Engineer: The target is a barstar (barnase inhibitor) domain-containing protein from Bacteroidaceae: MKGIFFVENSNEYRAPDTYLAYVSPVDDVQDLYVKLAETLDFPNYFGENWDALIDFYRDFTWIEQKAIVIFHENLSGLSDLELEKYLGCVLICLDTWSDGLEHCISFVFSHQDERRIFHILSDKMNEMRNV

The starting binder is a nanobody: QVQLQESGGGLVQAGGSLRLSCAASGSNFSDNNYGWYRQAPGKQRELLASILPGNITVYADSVKDRFTISRDNAKNTVYLQINSLKPEDTAVYYCNSRVLLDDGTVEDYWGQGTQVTVSS

Predicted structure:
Amino acid sequence: MKGIFFVENSNEYRAPDTYLAYVSPVDDVQDLYVKLAETLDFPNYFGENWDALIDFYRDFTWIEQKAIVIFHENLSGLSDLELEKYLGCVLICLDTWSDGLEHCISFVFSHQDERRIFHILSDKMNEMRNV
Amino acid sequence: QVQLQESGGGLVQAGGSLRLSCAASGSNFSDNNYGWYRQAPGKQRELLASILPGNITVYADSVKDRFTISRDNAKNTVYLQINSLKPEDTAVYYCNSRVLLDDGTVEDYWGQGTQVTVSS
Repeated sequence: MKGIFFVENSNEYRAPDTYLAYVSPVDDVQDLYVKLAETLDFPNYFGENWDALIDFYRDFTWIEQKAIVIFHENLSGLSDLELEKYLGCVLICLDTWSDGLEHCISFVFSHQDERRIFHILSDKMNEMRNV
Repeated sequence: QVQLQESGGGLVQAGGSLRLSCAASGSNFSDNNYGWYRQAPGKQRELLASILPGNITVYADSVKDRFTISRDNAKNTVYLQINSLKPEDTAVYYCNSRVLLDDGTVEDYWGQGTQVTVSS
């Protein structure tokens, strides 16, 4: 799946001409919103809900760099339902920027979260193909 | 399907340098991530560096100032430059690619490894 990657450890990143957004371990969905708004420099009118997050993930006009990488260190603070909803936002973001013209988006997750993310993404893809 | 072949290992004096190469075959080289790992005798395999699309690099704290990962999309090759080598860097070095497939499964592809030995 293009745009989703997993790393085992390390929070140090180097990349030319890339906006690097680092999200430290998330305690709950409210903490996720706050940390995303901070590291991605969301405009101050962010409404802190899934629909508002989708709007910003489809926008990024305040970010100059074409390449944007969003790194999640640990998402174990989210319930499976909350993680499923967030991954829905991630898939919408990746689809929005799939042509790579104005932005190229990548999500980097920790190996700690791999099994949960993998399971949820597998279910979503089966739903799309087996309707 | 990805196949990986490492080269460039060998014996080197402490303070020296080596460049390891990982030749990748298969489709979509530029879309994949690649990592370098090492395993010393009696130790667990450890991640040293990863490179993602767009040349985004991740390094372990223990090696970030001495090791540099890079790639050449035209040659389908990933490199690890290892400088200021120490005897503690002696290990088998492995190239890896972790691929998230369209059905949501994750597959790991590993090379056979290349030995690096650092003499004092």

With each chain numbered sequentially, where do they meet?

Analyst: The nanobody's CDR1 and CDR2 cover the target strand carrying Phe5, and CDR2 continues along the target loop around Tyr13 and Arg14. CDR3 reaches the target's N-terminus and the helix bearing Glu114 and Phe118. Nothing here is measured; every structure and effect is a prediction.

Engineer: What do P53T, I56N and T57E do in CDR2?

Analyst: The variant is predicted to bind more weakly. In the starting design, Pro53 rests on target Phe5, Ile56 touches target Ala15, Thr18 and Val69, and Thr57 hydrogen-bonds to target Arg14. The variant has no reliable pose. Losing two nonpolar side chains may matter, but the three effects cannot be separated.

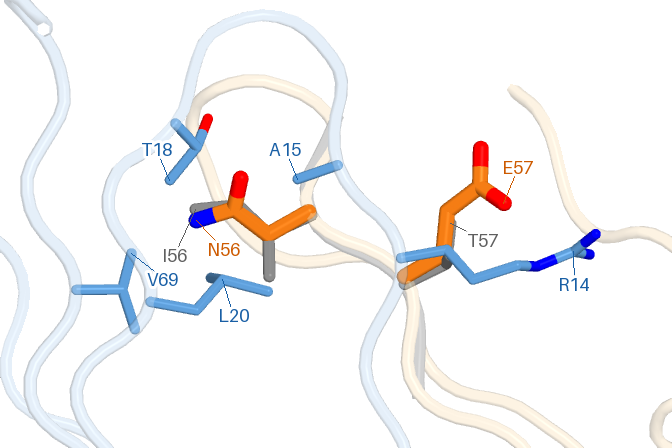
I56N and T57E overlaid on the parent's pose near target Arg14, Ala15, Thr18 and Val69, with old side chains gray, new ones orange and target residues blue. These views use one predicted model apiece and draw its polar contacts as dashes; the text follows the consensus of the predictions, so the two can differ.

Engineer: And V58N, also in CDR2?

Analyst: It is a predicted gain and becomes the parent, the design that subsequent mutations build on. Valine only packs against target Tyr13. Asparagine keeps that contact and hydrogen-bonds to target Asn9 and the backbone of Asn11 and Glu12. Its amide probably suits the loop's exposed polar groups.

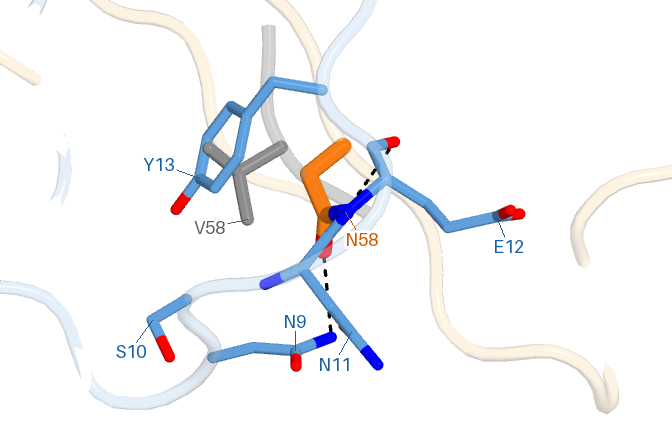
V58N beside the target loop from Asn9 to Tyr13.

Engineer: What about P53S alone?

Analyst: It is expected to reduce affinity sharply, leaving the binder's placement uncertain. Proline lays its ring against target Phe5 and restricts the CDR2 backbone. Small, polar serine probably replaces neither function.

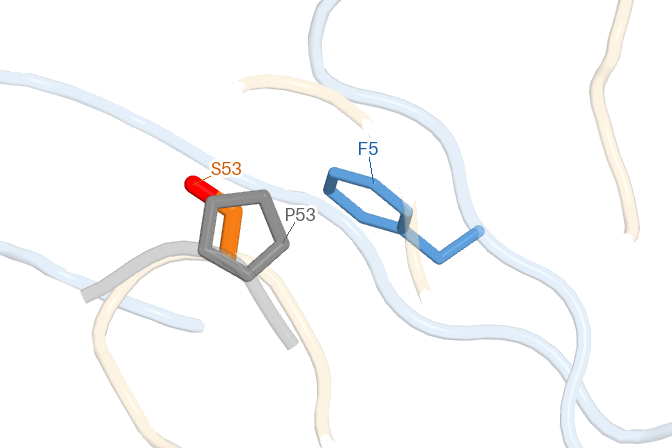
P53S beside target Phe5.

Engineer: How does V106S fare in CDR3?

Analyst: It is predicted to be deleterious. The parent's valine packs against target Phe6 and Glu114, whereas serine makes a hydrogen bond to Glu114. That bond apparently does not repay the lost nonpolar contact.

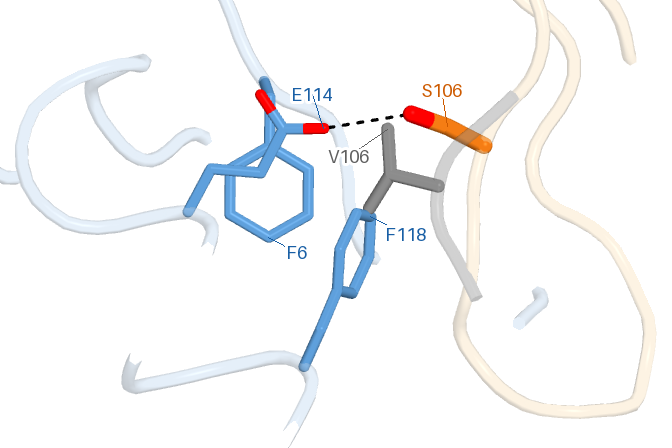
V106S with target Phe6, Glu114 and Phe118.

Engineer: Suppose P53W is paired with T105S.

Analyst: The pair is strongly disfavored by the calculation. No dependable pose emerges to replace the contacts of Pro53 with target Phe5 and Thr105 with target Phe118. Tryptophan's bulk may be no substitute for proline's shape, though T105S could also contribute.

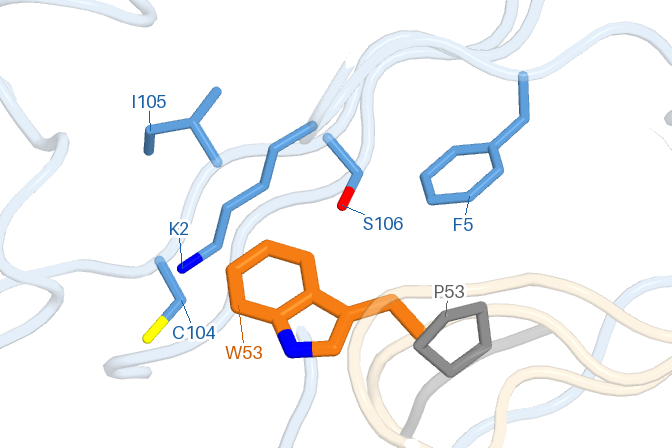
P53W near target Lys2, Phe5 and Cys104 to Ser106.

Engineer: What happens with N33E, T57A and N58I?

Analyst: They give a large predicted loss. In CDR1, Glu33 touches target Phe5 as asparagine does, and Ala57 keeps the backbone bond to target Arg14. Ile58 packs against target Val7 and Tyr13 but cannot make asparagine's hydrogen bonds. Their loss is a plausible cause, although it is not isolated.

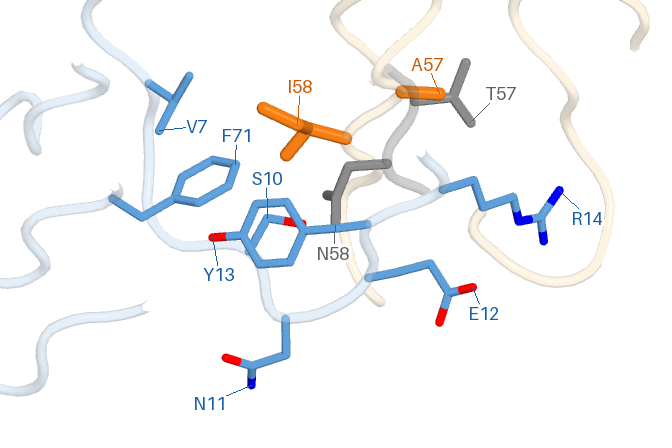
N58I and T57A near target Val7 and Ser10 to Arg14.

Engineer: And Y59S with V106T?

Analyst: This variant is predicted to bind much more weakly, and its pose is unresolved. In the parent, CDR2's Tyr59 has no stable target contact, while Val106 lies against target Phe6 and Glu114. A hydroxyl at 106 may again be unwelcome, but Tyr59 could also support the binder's own structure.

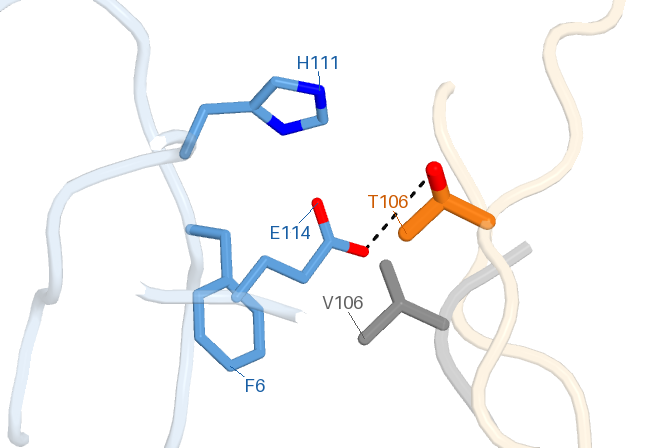
V106T with target Phe6, His111 and Glu114.

Engineer: What about T57I and T105V?

Analyst: Together they are predicted to be beneficial, and both carry forward. Ile57 retains the backbone bond to target Arg14, and Val105 meets target Phe118 as threonine does. Binder Ile56 regains contact with target Val69, while binder Asp102 loses a bond to target Arg129. Replacing a hydroxyl with a methyl may suit the aromatic ring, but the contacts do not clearly explain the gain.

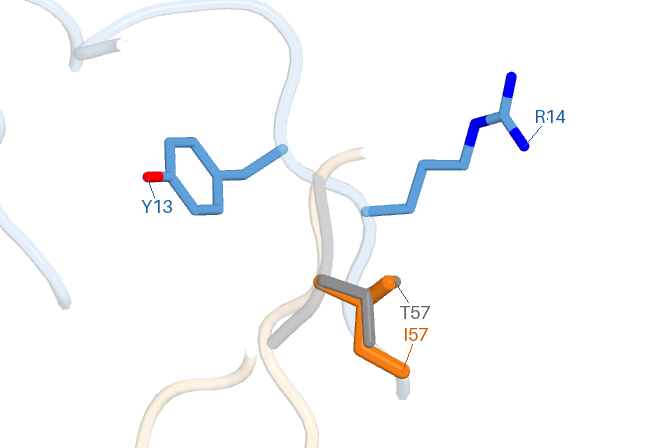
T57I beside target Tyr13 and Arg14.

Engineer: How do N33Q and N58H compare with that parent?

Analyst: They are expected to enhance affinity, and both are kept. The longer Gln33 stays on target Phe5 and adds a hydrogen bond to the backbone of target Phe6. His58 gives up asparagine's bonds to the target backbone but keeps the one to Asn9, and packs against target Asn9, Glu12 and Tyr13. Either added reach or a broader polar surface could account for the result.

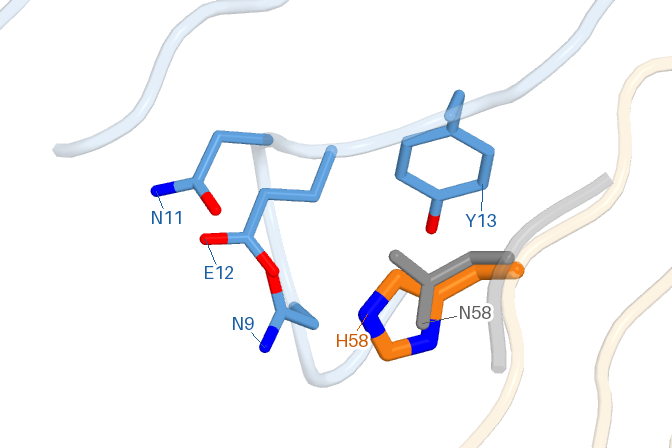
N58H with target Asn9, Asn11, Glu12 and Tyr13.

Engineer: What about N32R and Y34H in CDR1, plus G54R in CDR2?

Analyst: The set is predicted to be neutral, so the parent stays. Position 32 loses a faint touch on target Phe5, and position 34 has no lasting target contact either way. Gly54 only grazes target Pro16, whereas arginine reaches target Cys104 and hydrogen-bonds to target Ser106. Losses elsewhere, including binder Gln33's packing and His58's bond to target Asn9, may offset this.

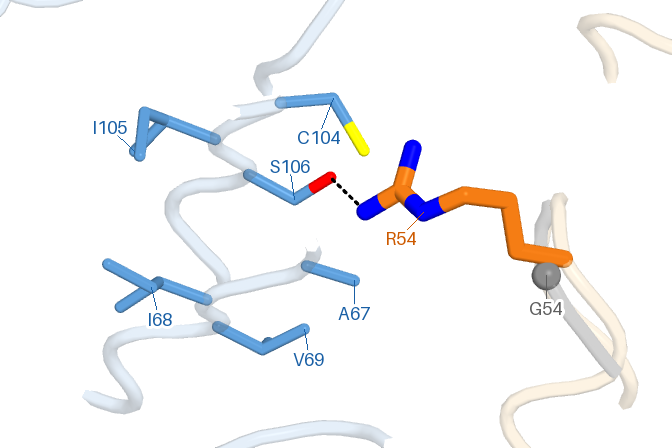
G54R near target Ala67 to Val69 and Cys104 to Ser106.

Engineer: And L100Y, L101N and E107D in CDR3?

Analyst: The calculation favors this variant, which becomes the parent. Leu100 packs against target Met1, Ile4 and Phe6. Tyrosine keeps the backbone bond to Met1, packs against target Phe6, Glu114 and Phe118, and hydrogen-bonds to Glu114. A ring with a hydroxyl seems suited to these aromatic and acidic neighbors. Position 101 stays marginal and 107 has no steady contact, making Tyr100 the likeliest contributor, though it is not isolated. The gain comes despite binder Asp31 losing its salt bridge to target Lys2.

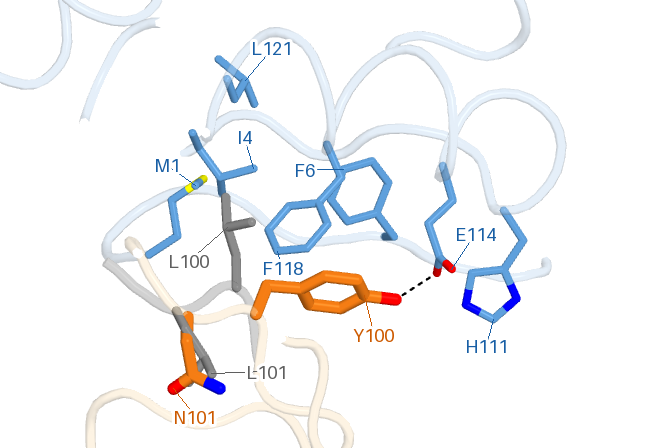
L100Y and L101N near target Met1, Ile4, Phe6, Glu114 and Phe118.

Engineer: What does I57V do?

Analyst: Predicted affinity is essentially unchanged, and Ile57 stays. Valine keeps the backbone bond to target Arg14 and adds some packing against it. That bond needs no particular side chain, which may explain the tolerance.

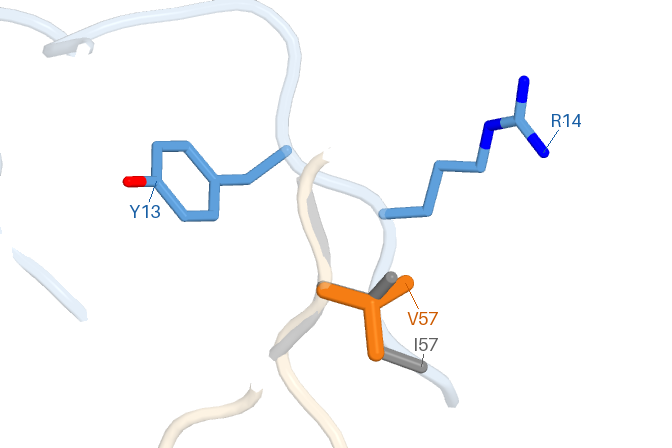
I57V beside target Tyr13 and Arg14.

Engineer: How about Q33L with Y100E?

Analyst: That is a large predicted loss. Leu33 lacks glutamine's bond to the target Phe6 backbone and only brushes that strand. Glu100 holds on to target Met1 but loses tyrosine's contacts with target Phe6, Glu114 and Phe118. Its charge may also repel Glu114. Either mutation could be responsible.

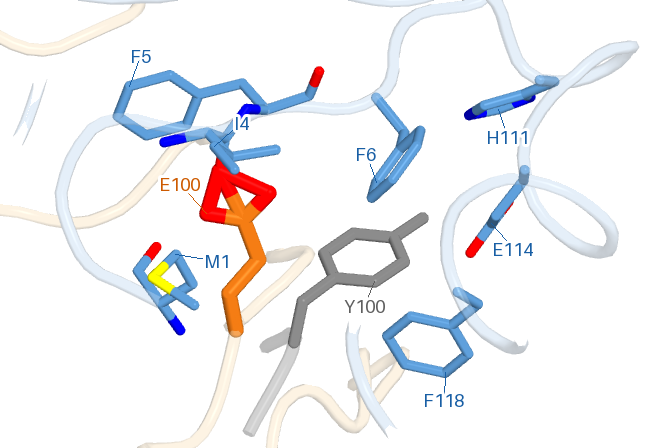
Y100E with target Met1, Phe6, Glu114 and Phe118.

Engineer: And G54V?

Analyst: It is expected to reduce affinity greatly. Glycine's slight contact with target Pro16 gives way to slight contacts with target Val69 and Ser106, and binder Tyr59 leaves target Arg14. These changes hardly explain so large an effect. Since the variant containing Arg54 is tolerated, the problem may be valine's branching next to the backbone.

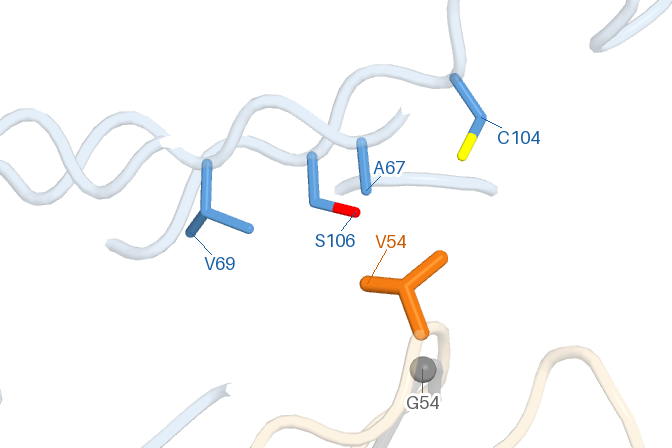
G54V near target Ala67, Val69, Cys104 and Ser106.

Engineer: What about H58S and V105I?

Analyst: The pair is predicted to bind more weakly. In this parent, His58 packs against target Asn9, Glu12 and Tyr13 and bonds to the Asn11 backbone; serine retains only Tyr13. Position 105 just skims target Phe118 either way. Serine is probably too short to span the loop, though V105I may contribute.

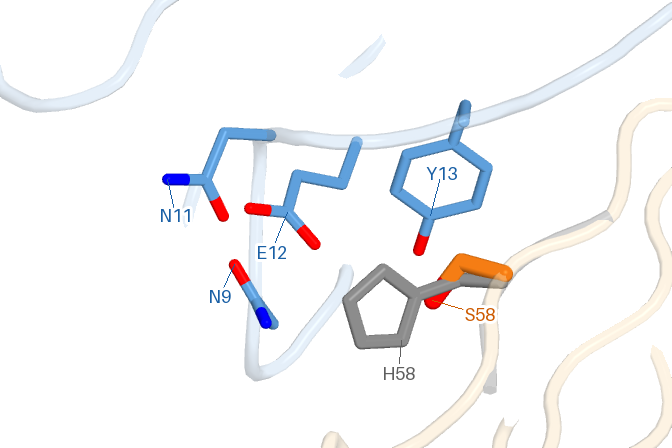
H58S with target Asn9, Asn11, Glu12 and Tyr13.

Engineer: Which design is best overall?

Analyst: The one carrying N33Q, T57I, V58H, L100Y, L101N, T105V and E107D. It has a confidently modelled interface and is predicted to bind far more tightly than the start: QVQLQESGGGLVQAGGSLRLSCAASGSNFSDNQYGWYRQAPGKQRELLASILPGNIIHYADSVKDRFTISRDNAKNTVYLQINSLKPEDTAVYYCNSRVYNDDGVVDDYWGQGTQVTVSS

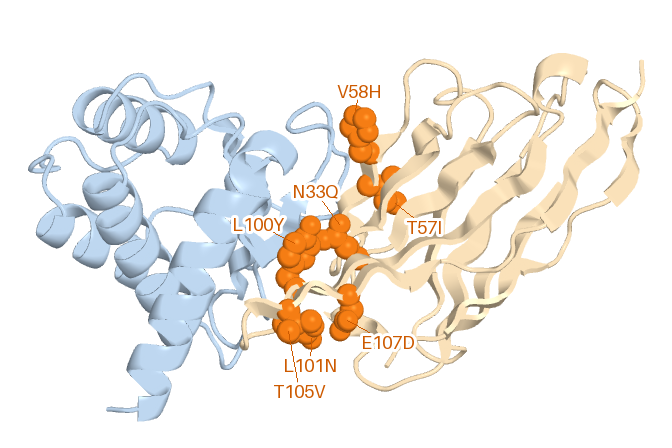
The final complex, with the target pale blue, the binder pale orange and side chains that differ from the start as orange spheres.

Engineer: So what does this target want from a binder?

Analyst: The predictions favor proline at binder position 53 against target Phe5, and a sizeable polar side chain, asparagine or histidine, at 58 against the target's Asn9 to Tyr13 loop. Position 57 supplies a backbone bond to target Arg14 and accepts isoleucine or valine. In CDR3, valine at 106 and tyrosine at 100 cover the target patch formed by Phe6, Glu114 and Phe118, while glutamine at 33 reaches the Phe6 backbone. The evidence for Gln33, His58 and Tyr100 comes only from combined mutations.

The predictions disfavor serine at 53 or 106 and valine at 54. Less certainly, they argue against other replacements for Pro53, isoleucine or serine at 58, and an acidic residue at 100.